The target was a bacterial TfoX N-terminal domain-containing protein.

Target sequence: MADFEILFNSITNKLSSENENVEAGKMMSSPGITYKGKVFSFYYNDKMVFRLGREFDIEKTGVSEFELLNPFKNKPPMKDWFVVSGMYQSKWEMLALQALNKMQIKLDASK

Starting minibinder sequence: SKLNLTPEEEASVDVVESALYKEYGDEDSVYTEAEVFENVLAETEAVLKARGVDARALIKKIMEATPFPPQ

Co-folded model of the target and the binder:
């Protein structure tokens, strides 16, 4: 149904309102969330995708089923991008905040 | 296909996808969507021109697709 997309929109609105430089955006054709214009999460087909980094241990968050983003048939999965279905919707906001924090550290540390 | 590609474009999808994979897959690559488009264009334009393919058109078609196939 539309419940997962409504939740994604709610997360986007909350993160945007509570954090400077966080705005709704796009990852290619998918609705996404950006920090300083750089996407760290997006929504696709009842799933959310999070740029958590390849060292992130998602299983410690209680997510036992996930995939790595693999949008190109002839390329290996993208190790930094975690795909988490709406079955784990209760984890989505926390995962989005983790991805935001990593993007903040990466971009703000370059000062 | 889902991308409505010409035969020439179909033969060159891998060139564009390799550039996109680099732009989004490298741990340290952090770019806006507009920067990704221009970086991919800069990287592929000469090769695509040599193949008779409009690079901007092909890149746009590919980037407008969803990031992974629907289930």
């Amino acid at each position: 149904m539309a419940d997962f997309e409504i939740l994604f929109n709610s997360i986007t609105n909350k993160l945007s309102s509570e954090n400077e430089n966080v705005e709704a955006g796009k990852m290619m054709s998918s609705p996404g969330i950006t920090y300083k214009g750089k996407v760290f999460s997006f929504y696709y087909n009842d799933k959310m995708v999070f740029r958590l980094g390849r060292e992130f241990d998602i299983e410690k968050t209680g997510v036992s089923e996930f995939e790595l983003l693999n949008p190109f048939k002839n390329k290996p999965p993208m190790k930094d991008w975690f795909v988490v279905s709406g079955m784990y919707q209760s984890k989505w906001e926390m995962l989005a905040l983790q991805a935001l924090n990593k993007m903040q550290i990466k971009l703000d540390a370059s000062k | 296909s889902k991308l409505n590609l010409t035969p020439e474009e179909e033969a060159s999808v891998d060139v564009v996808e390799s550039a996109l994979y680099k732009e989004y897959g490298d741990e340290d690559s952090v770019y806006t969507e507009a920067e990704v488009f221009e970086n991919v264009l800069a990287e592929t334009e000469a090769v695509l021109k040599a193949r008779g393919v409009d690079a901007r058109a092909l890149i746009k078609k590919i980037m407008e697709a969803t990031p992974f196939p629907p289930q």

All the structures and binding effects that follow were predicted by computation, and none was measured.

The first trial was Y24Q/A65E/P69I. The binder's Y24, in its first helix, lay against target M27, M28 and M78 and made a backbone hydrogen bond with W81, while binder A65 and P69 only grazed the target. Predicted affinity fell. I69 reached target Y44, but Q24 hardly engaged the methionines. Their flexible, nonpolar side chains suit an aromatic ring, so losing the tyrosine was the likeliest cost.

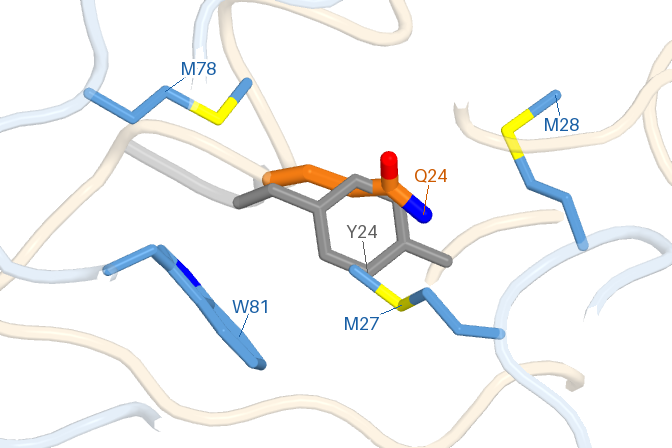
Y24Q beside target M27, M28, M78 and W81, with the old side chain in gray, the new one in orange and target residues in blue. Each close-up shows one of several predicted models, with close polar atoms joined by dashes; the text goes by what most predictions agree on, which may be fewer bonds.

Trial 2, Y21F/F68Y, changed two rings. In the first helix, Y21 rested on target F72, K75, P76 and M78; in the binder's tail, F68 touched target Y44, L69 and P71. The variant scored below the starting design. F21 kept the same partners, whereas Y68 traded target P71 for V83 and a hydrogen bond to E67. Either hydroxyl change could have been responsible.

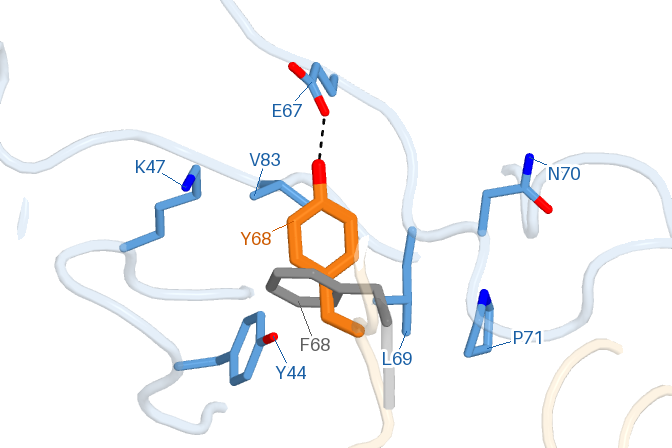
F68Y among target Y44, E67, L69, P71 and V83.

Trial 3 made one mutation, Y31N, in the loop after the first helix, where the tyrosine only brushed target K38. It ranked better and became the incumbent, the design on which further mutations were made. N31 was just as marginal a partner for that lysine, so the contacts did not explain the gain.

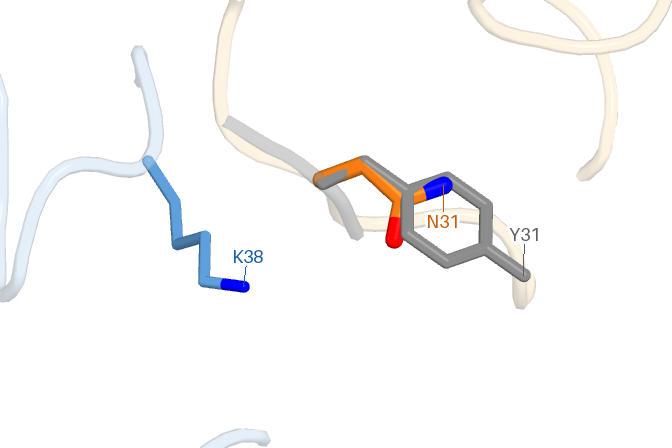
Y31N next to target K38.

In trial 4, S18E/T66Y/P67G, the old helical S18 hydrogen-bonded to target K75. In the tail, T66 met target M28 and S29, and P67 leaned on target Y44. Predicted affinity dropped. E18 formed a salt bridge with K75, and both new tail residues made backbone hydrogen bonds with target S29, but their packing on M28 and Y44 was gone. That loss, along with glycine's flexibility, may have outweighed the new bonds.

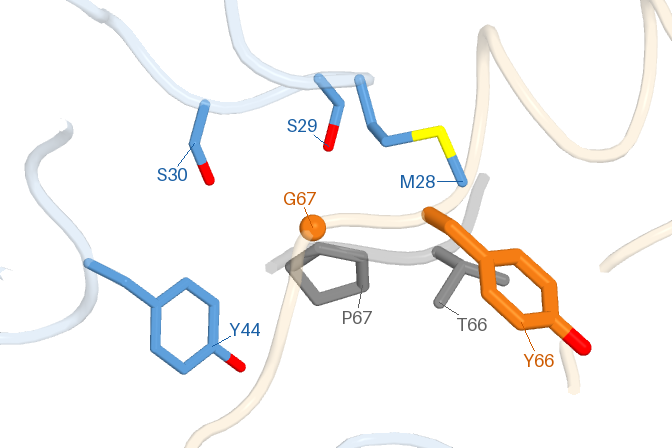
T66Y/P67G near target M28, S29, S30 and Y44.

Trial 5 was S18Q/T32H/P70Y. Besides the serine facing target K75, it replaced loop residue T32, which sat against target G37 and K38, and tail residue P70, which touched target P71. It ranked far worse than the incumbent. Q18 preserved the hydrogen bond, but H32 and Y70 made only glancing contact, and binder V30 lost its backbone bond with target K38. Perhaps the larger rings fitted poorly where compact residues had been.

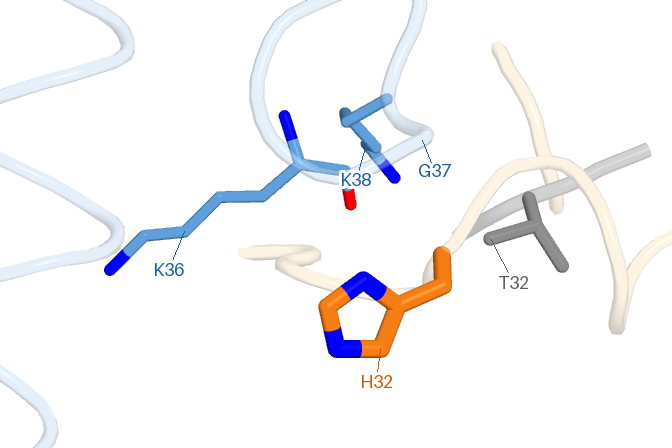
T32H alongside target K36, G37 and K38.

Trial 6 brought D28W/A65H/F68L. The loop's D28 had a salt bridge with target K106, A65 skimmed target S29, and F68 in this incumbent lay among target M27, M28, F42, L69 and P71. Together the mutations were expected to reduce affinity. W28 rested against K106 without pairing its charge, H65 stayed peripheral, and L68 gave up target L69 and a backbone bond with S30. The cost could have come from the loop or the tail.

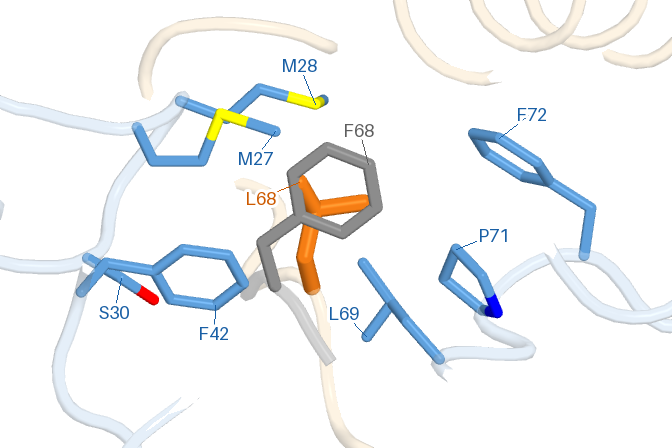
F68L amid target M27, M28, F42, L69 and P71.

With trial 7, A65G/P70I, the residues replaced were the third-helix alanine near target S29 and the proline on target P71. Predicted affinity was essentially unchanged, and the incumbent stayed. I70 found target Y44, K47 and V83, and binder E33 picked up target K26, M27 and M28. Added contacts evidently did not guarantee a gain.

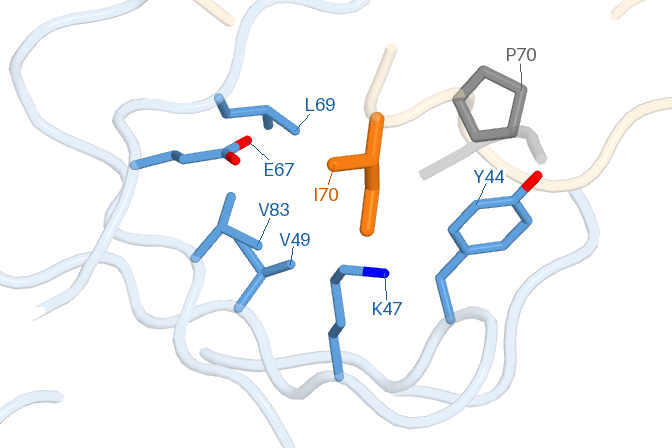
P70I near target Y44, K47 and V83, with the old binder laid onto the new pose.

Trial 8 was L20F/E27D/I62L. The helical residues L20 and I62 touched target F72 and, faintly, M28, respectively. In the loop, E27 formed a salt bridge with target R54 but also sat close to the negative D80. The variant ranked worse. F20 added target M28 and L62 changed little, while the shorter D27 left R54 for a salt bridge with target K106. It remained beside D80, so the likely repulsion persisted, though no single cause stood out.

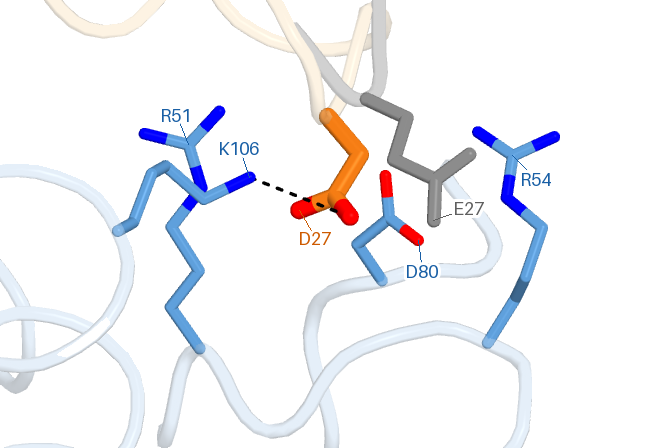
E27D among target R51, R54, D80 and K106.

Trial 9, D26E/N31D, stayed within that loop, where D26 made a backbone hydrogen bond with target R51 and N31 brushed target K38. It scored below the incumbent. E26 lost that bond, D31 remained marginal, and binder E27 lost its salt bridge with target R54. These conservative-looking mutations may have shifted how the loop sat.

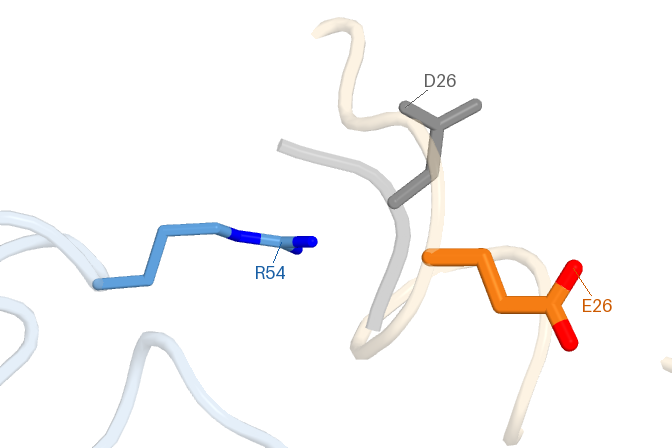
D26E beside target R54.

Trial 10 was E64D/P67L/F68K. In the third helix, E64 scarcely reached target S29; in the tail, P67 rested on target Y44, and F68 covered the nonpolar patch around target F42 and P71. Predicted affinity rose sharply, and this became the incumbent. L67 now lay against target F42, Y44 and P71 and took over the backbone bond with S30, while K68 made little contact. D64 gained a backbone bond with target S29, and binder T66 reached target F72. The tail seemed to have found a better seat, with leucine assuming much of the phenylalanine's role, although this trial could not divide the credit.

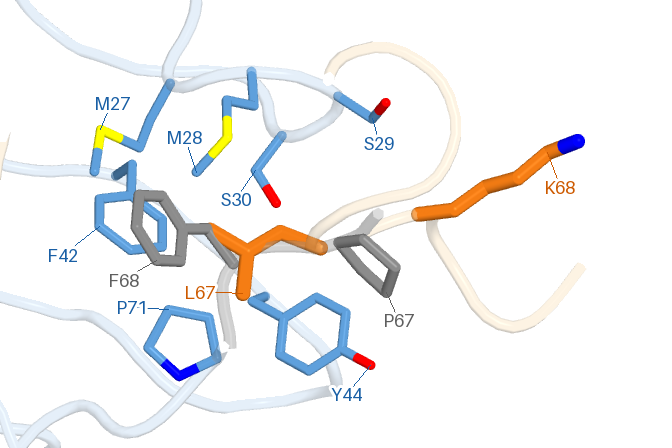
P67L/F68K by target S30, F42, Y44 and P71, with the old binder laid onto the new pose.

In trial 11, N31A/T66G/L67P, the outgoing residues were the peripheral N31, the newly placed L67, and T66, which touched target M28 and F72 and bonded to the backbone of S29. The design ranked worse. A31 gained a backbone bond with target K38, but G66 lost the threonine's packing, and P67 shifted from target Y44 and P71 toward M27 and M28. Proline has no backbone NH to donate, which might explain why the bond with target S30 also vanished.

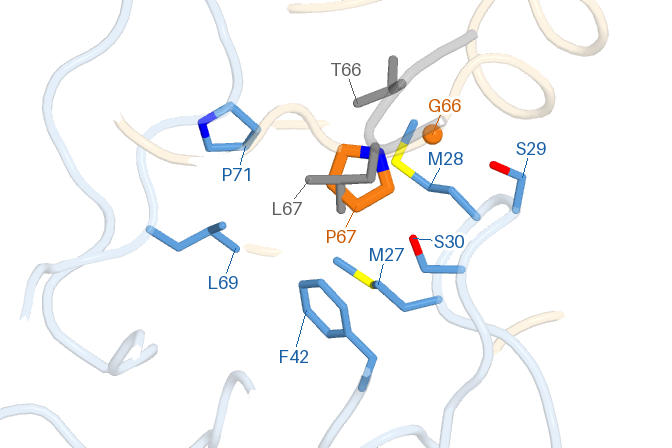
T66G/L67P near target M27, M28, S29, S30, F42 and P71.

Trial 12, E35R/L67V, altered the same leucine on the nonpolar patch, together with E35, a second-helix residue salt-bridged to target K38. Predicted affinity fell steeply. The binder could not be placed reliably, so there were no new contacts to read. Arginine facing lysine would be expected to repel, and valine has less reach than leucine; either could have contributed.

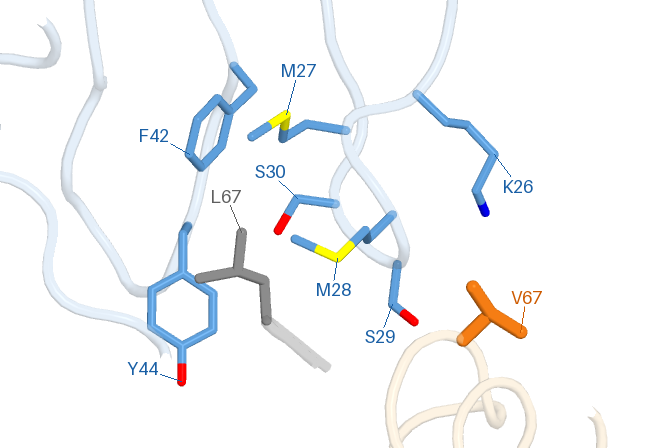
L67V near target S30, F42 and Y44, with the variant laid onto the incumbent's pose.

Trial 13 made E27P/S29K in the loop. E27 lay against target R54, near D80, and had a backbone bond with K106; the binder's own S29 just reached target R51. The pair scored above the incumbent and was carried forward. P27 kept the R54 and K106 contacts, and K29 made a backbone bond with R51 as binder D26 lost its own. Removing an acid from beside target D80 plausibly helped, as might a stiffer loop, but neither mutation was tested alone.

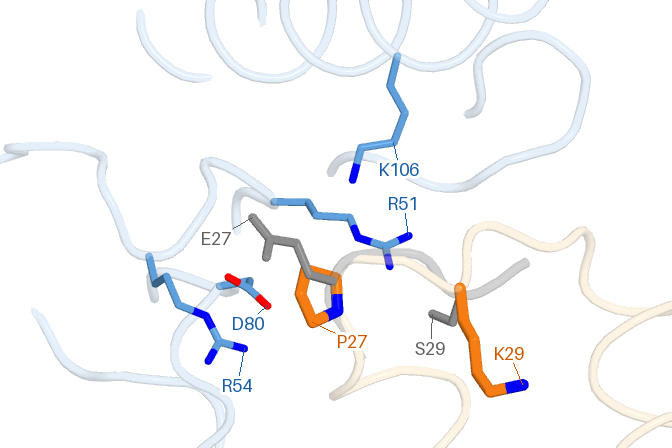
E27P/S29K among target R51, R54, D80 and K106.

Trial 14 was E35Y alone, replacing the glutamate paired with target K38. It was expected to reduce affinity. The tyrosine found no stable partner on the target, which suggested that the salt bridge had been useful.

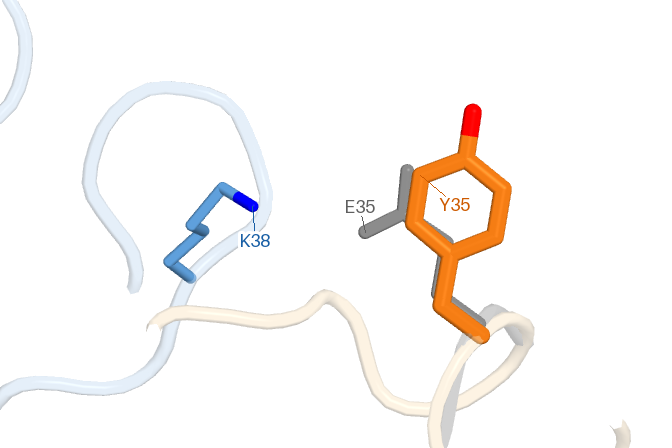
E35Y and target K38.

Trial 15 combined E17Q/L20T/E33D. In the first helix, E17 and L20 both lay against target F72, and L20 also met M28; E33, in the second helix, grazed target K26, M28 and G37. The variant scored far below the incumbent. No trustworthy complex emerged, so it was only a guess that the small, polar threonine left a nonpolar surface poorly covered.

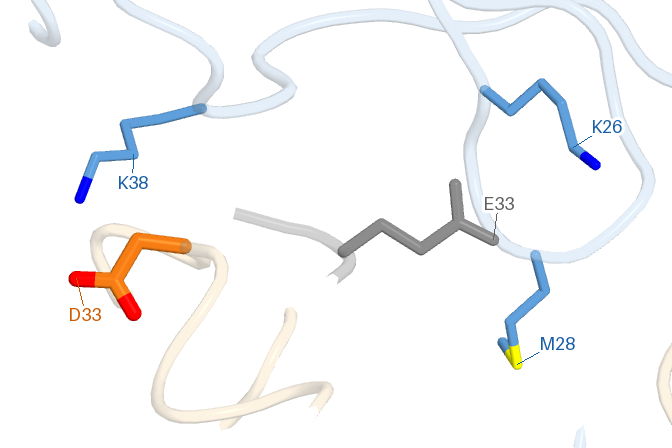
E33D near target K26, M28 and K38, with the variant laid onto the incumbent's pose.

In trial 16, E17R/E23K/K68F, E17 was again the residue on target F72, while E23 skimmed target R51 and K68 skimmed target S29 and Y44. This design ranked far worse. Its placement was also uncertain. Two charge reversals may have suited this lysine- and arginine-bearing surface poorly, or the restored phenylalanine may have competed with binder L67.

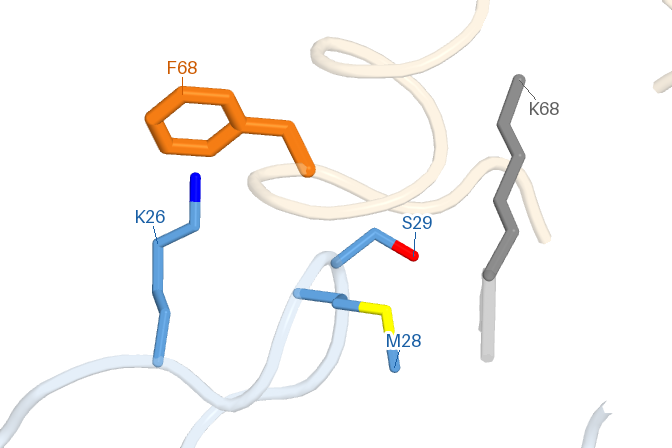
K68F near target K26, M28 and S29, with the variant laid onto the incumbent's pose.

Trial 17, L67A, changed only the leucine lying on target F42, Y44 and P71. Predicted affinity fell a long way. Alanine made only faint contacts and lost the backbone bond with target S30, and binder T66 lost its backbone-to-backbone bond with target S29. The leucine's side chain therefore appeared both to fill the patch and to hold the neighboring backbone in position.

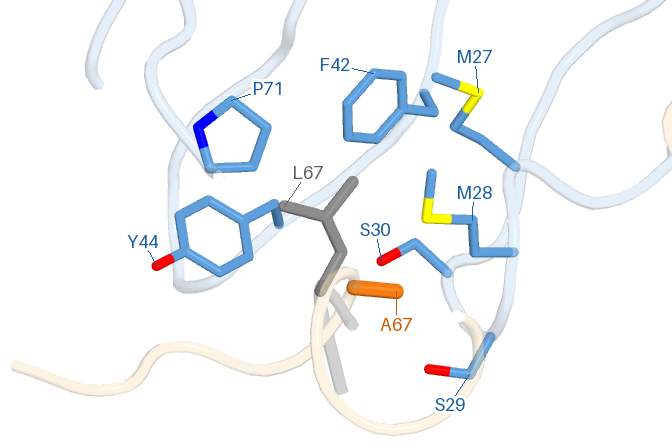
L67A among target S29, S30, F42, Y44 and P71.

The best design overall came from trial 13 and carried E27P/S29K/Y31N/E64D/P67L/F68K. It ranked far better than the start, and its interface was predicted with confidence.

Final sequence: SKLNLTPEEEASVDVVESALYKEYGDPDKVNTEAEVFENVLAETEAVLKARGVDARALIKKIMDATLKPPQ

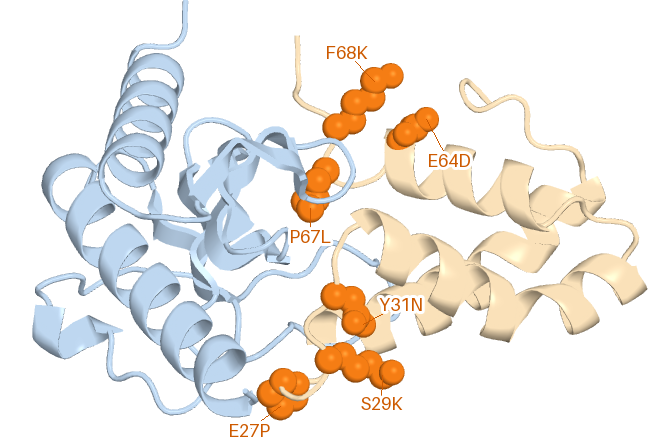
The whole final complex, with the target in pale blue, the binder in pale orange and the side chains that differ from the start as orange spheres.

So what did this target want? Most clearly, the predictions favored a leucine-sized nonpolar side chain at binder position 67, against target F42, Y44 and P71, and an acid at position 35, opposite target K38. Single mutations supported both, as well as asparagine over tyrosine at position 31.

The remaining preferences rested on modelled contacts and combined mutations. In the first helix, the favored design kept nonpolar L20 and aromatic Y21 and Y24 over the target's methionines and F72, with D14 and S18 as polar partners for target K75. In the loop, it placed compact V30 and T32 against target K38 and an uncharged proline at 27 against target R54. Near the tail, D64, T66 and L67 made backbone hydrogen bonds with target S29 and S30.

The predictions argued against shrinking L67 or removing the charge at 35 and, more tentatively, against small polar residues at 20 and 24, a ring at 32, and positive charges at 17 and 23. Several designs gained contacts without ranking better, so a new contact had to be weighed against whatever it displaced.